# Fitting a nanobody to a DUF2294 family protein

The starting design is a nanobody that rests its three binding loops, CDR1, CDR2 and CDR3, against the helices and neighbouring loops of a DUF2294 family protein from Thermoleophilia.

Target sequence: MTRELERIQGGELLAAISNAMVRLRKEHAGKGPTEAKTYWAGDDMLIVLMGGGYTAAEETLYQEGRGDTVRHSRQAFQDVLEGRMREIIGDMTRREVVAFMSASHQSPDLALEVFVLAPTESDSPTTARDQTSPEG

Starting nanobody: QVQLVESGGGLVQAGGSLRLSCAASGSISSTYGEGWYRQAPGKQRELVAAIFGGGYTNYADSVKGRFTISRDNAKNTVYLQMNSLKPGDTAVYYCNLNRFSRGRTEAYWGQGTQVTVSS

Residues are numbered sequentially along each chain, not by an antibody scheme. Every structure and effect described here comes from computational prediction, and none is measured.

In CDR2, Phe52 lies against target Glu12, Leu13 and Ala16, and Tyr56 against target Ile88 and Met92. The backbones of binder Gly53 and Gly54 hydrogen-bond to those of target Met92 and Asp91. Tyr32 of CDR1 meets target Leu13 and Thr93, while Phe100 of CDR3 settles among target Trp40, Thr93, Arg95 and Thr120. Binder Tyr37, Asn96 and Asn98 hydrogen-bond to target Gln9. This is our first working design.

## Trial 1

What happens with Phe52Leu + Glu106Ser, in CDR2 and CDR3? Predicted affinity decreases sharply, and the variant cannot be placed on the target with confidence. Binder Phe52 covers target Glu12, Leu13 and Ala16, whereas binder Glu106 has no lasting contact. Losing the broad aromatic ring is the likelier cause, though the swaps are not tested separately.

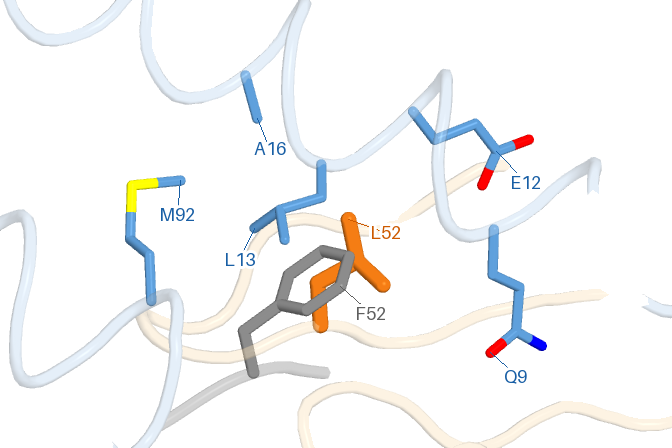
Phe52Leu beside target Glu12, Leu13 and Ala16, with the old side chain gray, the new one orange and target residues blue. In every panel, a dashed line is a polar contact in that particular model; the discussion ignores those that don't recur across predictions.

## Trial 2

How does Tyr56Ile + Arg102Trp fare in the same loops? It comes out far behind, with no reliable placement. Binder Tyr56 gives up the ring that meets target Ile88 and Met92, and a bulky tryptophan replaces an arginine that only grazes target Thr120, Glu121 and Ser122. Either change could be responsible.

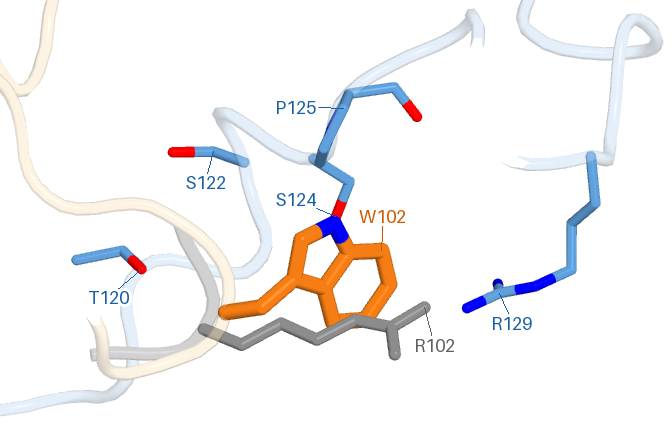
Arg102Trp near target Thr120, Ser122 and Pro125.

## Trial 3

Does Arg102Lys + Thr105Gln, within CDR3, help or hurt? It is expected to help, and the pair joins the working design. Lysine keeps the positive charge and rests against target Ser122, which arginine only brushes. Binder Gln105 just reaches target Trp40, where threonine has no steady partner. The nanobody also shifts, and its Asn96 stops leaning on target Gln9, so the gain may reflect the overall seating.

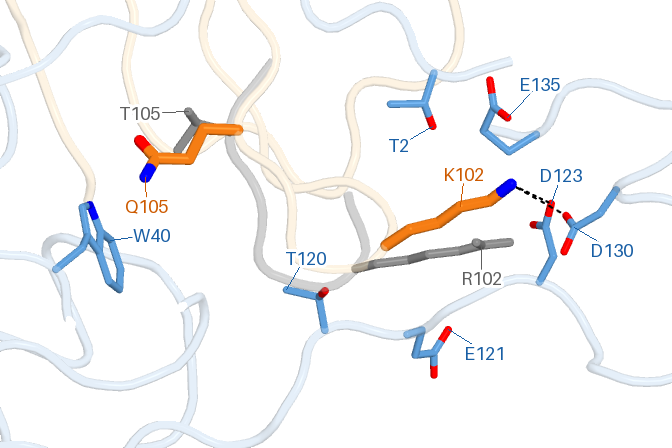
Arg102Lys + Thr105Gln near target Trp40, Thr120 and Glu121, with the old binder laid onto the new pose.

## Trial 4

What about Asn58Tyr alone, in CDR2? The variant is predicted to bind worse. The asparagine has no stable contact, and the tyrosine finds target Leu61 and Thr69, but with the nanobody in a different pose. The new contact presumably does not make up for leaving the earlier arrangement.

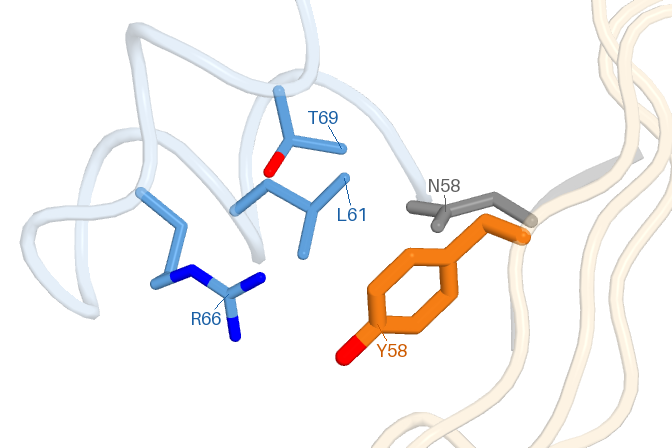
Asn58Tyr near target Leu61, Arg66 and Thr69, with the old binder overlaid on the new pose.

## Trial 5

What does Ser101Val do in CDR3? Predicted affinity stays about level, and the serine remains. Either side chain only skims target Thr120, so valine probably has little chance to bury its hydrophobic surface. The pose shifts and binder Gly53 loses its backbone hydrogen bond to target Met92, at no evident net cost.

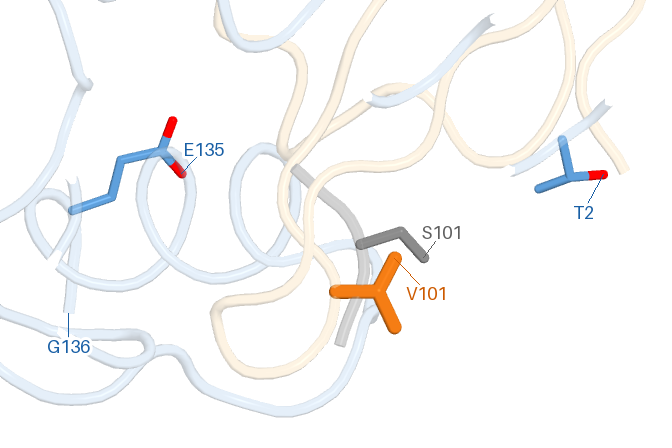
Ser101Val with target Thr2, Glu135 and Gly136.

## Trial 6

Where does Tyr56Arg + Arg104Thr, across CDR2 and CDR3, leave us? Far behind in the prediction, and without a dependable pose. Binder Arg104 has no steady partner to lose, but binder Tyr56 lies on target Ala20, Ile88 and Met92. A charged arginine plausibly suits that hydrophobic patch poorly, although the second swap may contribute.

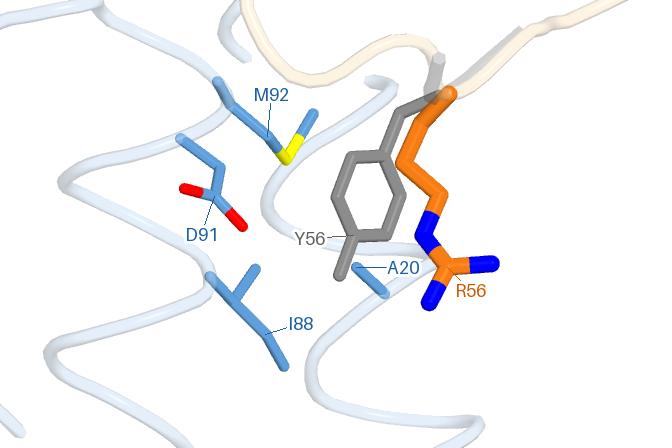
Tyr56Arg by target Ala20, Ile88 and Met92, with the variant laid onto the earlier pose.

## Trial 7

And Asn98Lys, near the start of CDR3? Predicted affinity increases greatly, and the swap is carried forward. By this stage the asparagine holds no steady contact, while lysine's long hydrocarbon stem can lie against target Ile8.

The pose shifts too: binder Arg99 meets target Leu5, and binder Ser101 hydrogen-bonds to target Asp123. These gains apparently outweigh losing the backbone bond from binder Gly53 to target Met92 and bringing binder Arg104 near the like charge of target Arg7.

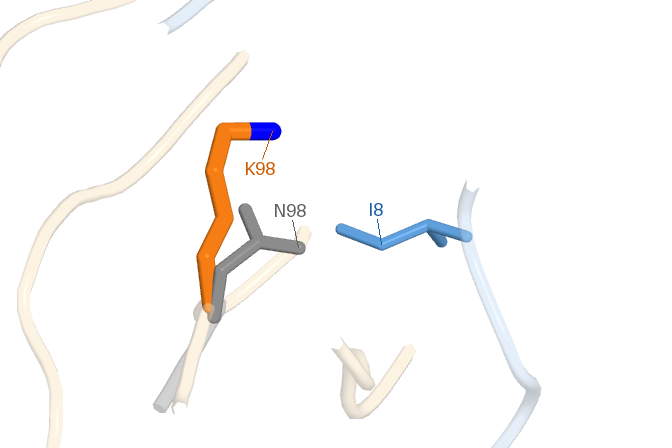
Asn98Lys beside target Ile8.

## Trial 8

What should we expect from Asn58Tyr + Tyr108Trp, in CDR2 and CDR3? The pair is predicted to bind better and enters the working design. Binder Tyr58 lies along target Glu12, Ala15 and Ala16, which asparagine only brushes; the small alanines plausibly leave room for a ring. Binder Trp108 keeps tyrosine's contact with target Leu5.

Binder Lys98 also gains a salt bridge to target Glu12, while binder Tyr37 stops pressing on that glutamate and binder Ser101 loses its bond to target Asp123. Asn58Tyr comes out behind in trial 4, so either the new seating changes its effect or Tyr108Trp compensates for it.

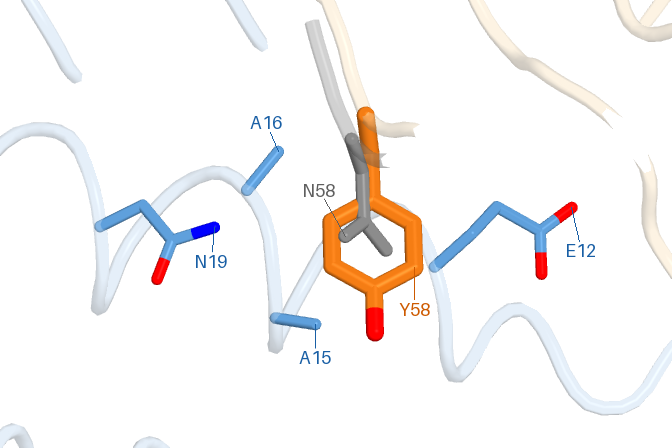
Asn58Tyr beside target Glu12, Ala15, Ala16 and Asn19.

## Trial 9

How does Thr31Ser + Tyr56Phe, in CDR1 and CDR2, compare? It is expected to hurt badly. Serine, like threonine, grazes target Arg94, and phenylalanine keeps tyrosine's hold on target Ala20, Ile88 and Met92. Elsewhere, binder Tyr58 loses target Ala16 and binder Arg99 loses target Leu5. These contacts hardly explain so large a cost for removing a methyl and a hydroxyl.

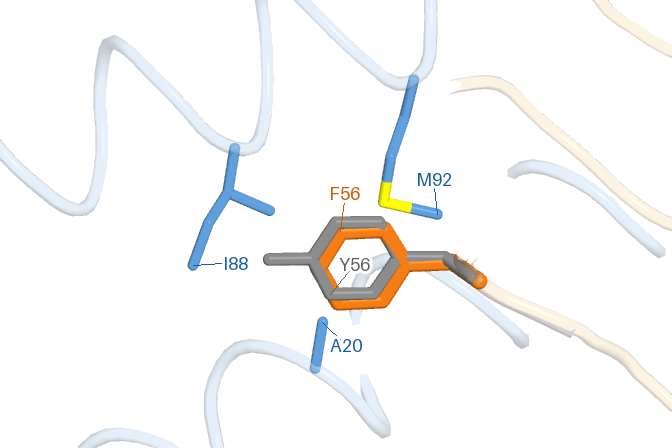
Tyr56Phe beside target Ala20, Ile88 and Met92.

## Trial 10

What follows from Lys98Ile + Ala107Gln, at opposite ends of CDR3? Predicted affinity decreases steeply, and the placement becomes uncertain. Binder Lys98 touches target Ile8 and forms a salt bridge with target Glu12, which isoleucine cannot do. Binder Ala107 also sits against target Ile8, with its backbone bonded to target Glu6, so glutamine may crowd it. Both swaps are suspects.

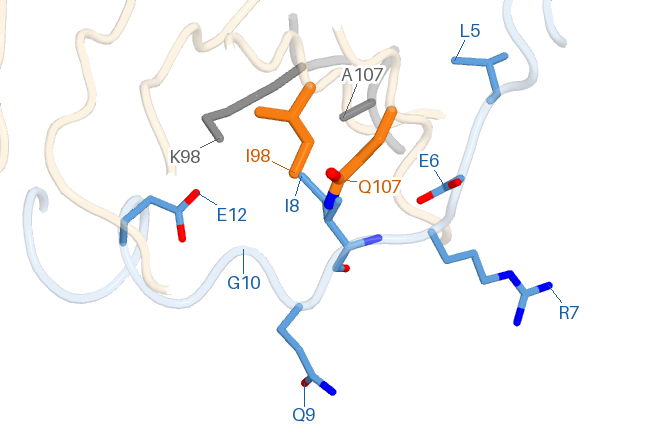
Lys98Ile + Ala107Gln near target Glu6, Ile8 and Glu12, with the variant overlaid on the earlier pose.

## Trial 11

Does Tyr32Phe + Gly103Pro, in CDR1 and CDR3, help or hurt? The prediction is about even, and neither swap is kept. Binder Phe32 still meets target Leu13 and Arg94, though not Thr93, suggesting that the ring matters more than its hydroxyl.

Proline only brushes target Arg7 and Asp43, and binder positions 102 and 103 lose their backbone bonds to target Thr120. New contacts, from binder Lys102 to target Asp43 and binder Glu106 to target Glu6, may offset that.

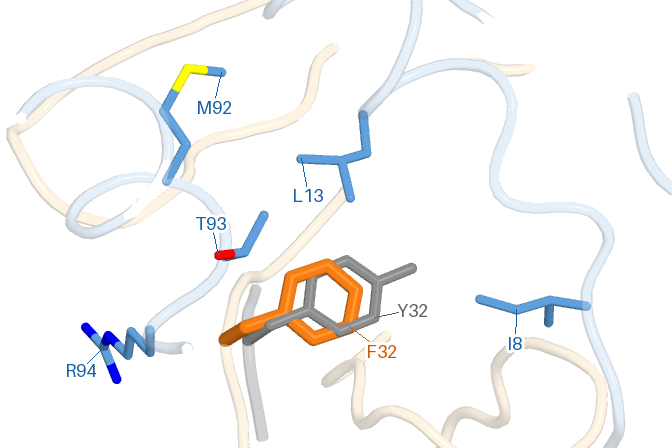
Tyr32Phe among target Leu13, Thr93 and Arg94.

## Trial 12

What does Thr57Ile do on its own in CDR2? The variant is predicted to bind much worse. Threonine only grazes target Ala16, and isoleucine has no lasting contact. Yet binder Ala50 loses target Glu12, and binder Tyr58 loses target Ala16. The threonine may therefore serve mainly to hold its neighbours in position.

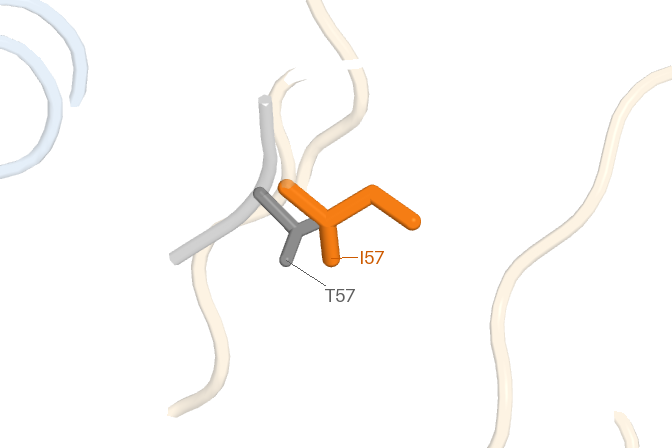
Thr57Ile, with no target residue close enough to be drawn.

## Trial 13

How about Phe100Trp + Ser101Arg, side by side in CDR3? The pair comes out behind in the prediction. Tryptophan keeps target Trp40 and reaches target Gly42 and Asp43, but gives up phenylalanine's contacts with target Leu13, Thr93, Arg95 and Thr120. Binder Arg101 forms a salt bridge to target Glu121, replacing serine's glancing contacts.

As the pose shifts, binder Glu34 pairs with target Arg94, but binder Arg71 nears that same positive charge, and binder Tyr32, Ala50 and Tyr58 lose contacts. The new salt bridges seem not to repay the disturbed fit.

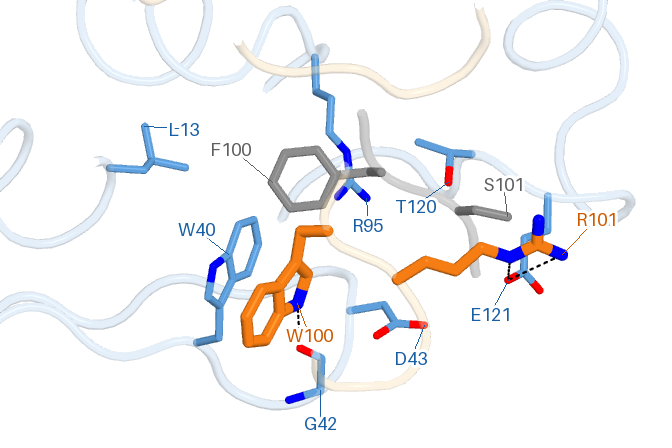
Phe100Trp + Ser101Arg near target Trp40, Gly42, Asp43 and Glu121.

## Trial 14

What comes of Lys102Tyr in CDR3? Predicted affinity is essentially unchanged, and lysine stays. The hydrogen bond to target Thr120 uses the binder's backbone, which probably explains why it survives. Tyrosine adds contact with target Ser122, and binder Gln105 bonds to the backbone of target Gln9, without a clear benefit.

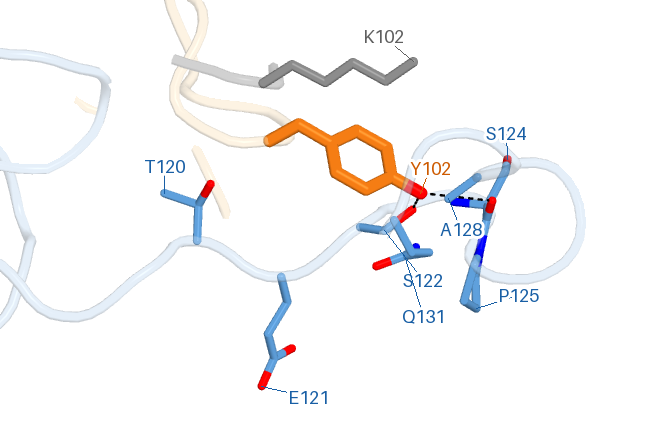
Lys102Tyr beside target Thr120, Glu121 and Ser122.

## Trial 15

Where does Phe52Ile + Thr57Ser, within CDR2, land? It is predicted to bind far worse, and no trustworthy pose emerges. Binder Phe52 now spans target Glu12, Leu13, Ala16 and Met92, a surface that isoleucine, like leucine earlier, may cover poorly. But binder Thr57, despite only skimming target Ala16, is sensitive on its own, so the blame cannot be divided.

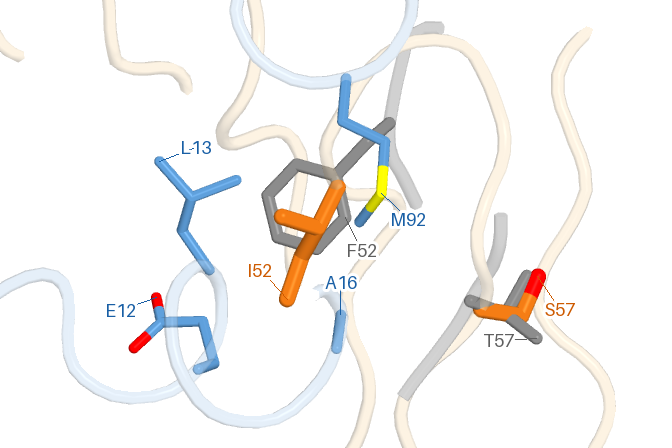
Phe52Ile + Thr57Ser near target Glu12, Leu13, Ala16 and Met92, with the variant laid onto the earlier pose.

## Trial 16

And Gly53Trp + Tyr58His, also in CDR2? Predicted affinity decreases. Tryptophan leans on target Arg94, whereas glycine only brushes target Asp91 and Met92, and histidine retains tyrosine's partners on the helix. Binder Gly54 and Tyr56 engage target Asp91, but binder Tyr32 loses target Arg94 and binder Ala50 loses target Glu12. The tryptophan may be displacing a useful contact, or the smaller histidine may cover less surface.

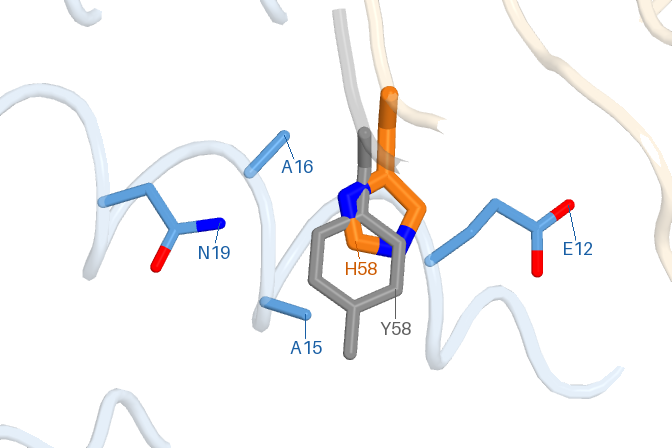
Tyr58His beside target Glu12, Ala15 and Ala16.

## Trial 17

What happens with Tyr32Met + Thr57Val, in CDR1 and CDR2? The pair is expected to hurt greatly, leaving no convincing placement. Flexible methionine replaces the ring that rests on target Leu13, Thr93 and Arg94. Valine keeps threonine's shape, near target Ala16, but removes its hydroxyl. Either loss could unsettle the interface.

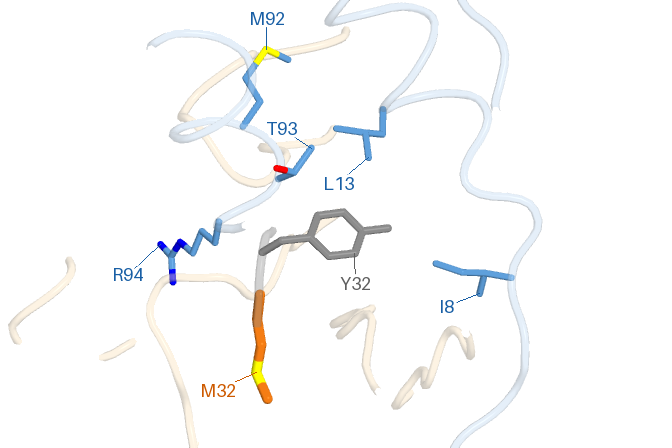
Tyr32Met near target Leu13, Thr93 and Arg94, with the variant overlaid on the earlier pose.

## What this target wants

The best design is the working design from trial 8, carrying Asn58Tyr + Asn98Lys + Arg102Lys + Thr105Gln + Tyr108Trp. It is predicted to bind far better than the start, with a confidently modelled interface.

Final nanobody: QVQLVESGGGLVQAGGSLRLSCAASGSISSTYGEGWYRQAPGKQRELVAAIFGGGYTYYADSVKGRFTISRDNAKNTVYLQMNSLKPGDTAVYYCNLKRFSKGRQEAWWGQGTQVTVSS

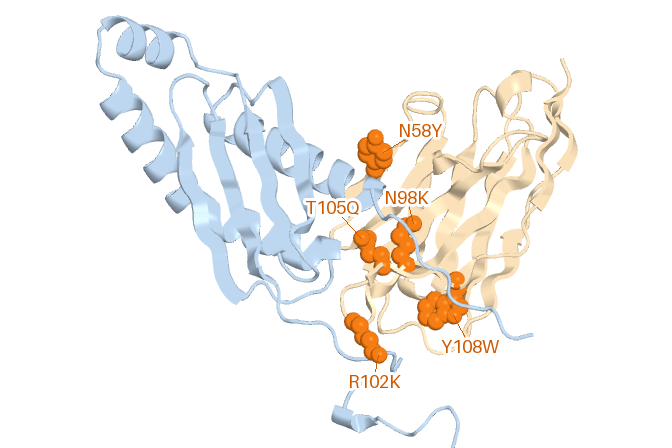
The final complex, with the target pale blue, the binder pale orange and side chains that differ from the start as orange spheres.

The predictions favor aromatic rings over the target's helices: binder Phe52 across target Leu13, Ala16 and Met92, binder Tyr56 on target Ala20, Ile88 and Met92, and tyrosine or phenylalanine at binder position 32. Binder Phe100 suits the site between target Leu13 and Trp40. Binder Tyr58 fits over target Ala15 and Ala16, though it is favored only in the company of later swaps.

They also favor a long, positive side chain at binder position 98, where lysine gives the clearest single gain and ends up touching target Ile8 and pairing with target Glu12. The rest of CDR3 follows the target's N-terminal loop, with binder Trp108 on target Leu5 and backbone bonds from binder Gln105 and Ala107 to target Ile8 and Glu6. Binder positions 101 to 103 tolerate some variety.

The predictions argue against replacing binder Thr57, removing the rings at binder positions 32 and 52, altering binder Tyr56 or Lys98, or enlarging binder Gly53, Phe100 or Ala107. Apart from Thr57Ile, those warnings rest on paired swaps, so each remains an inference.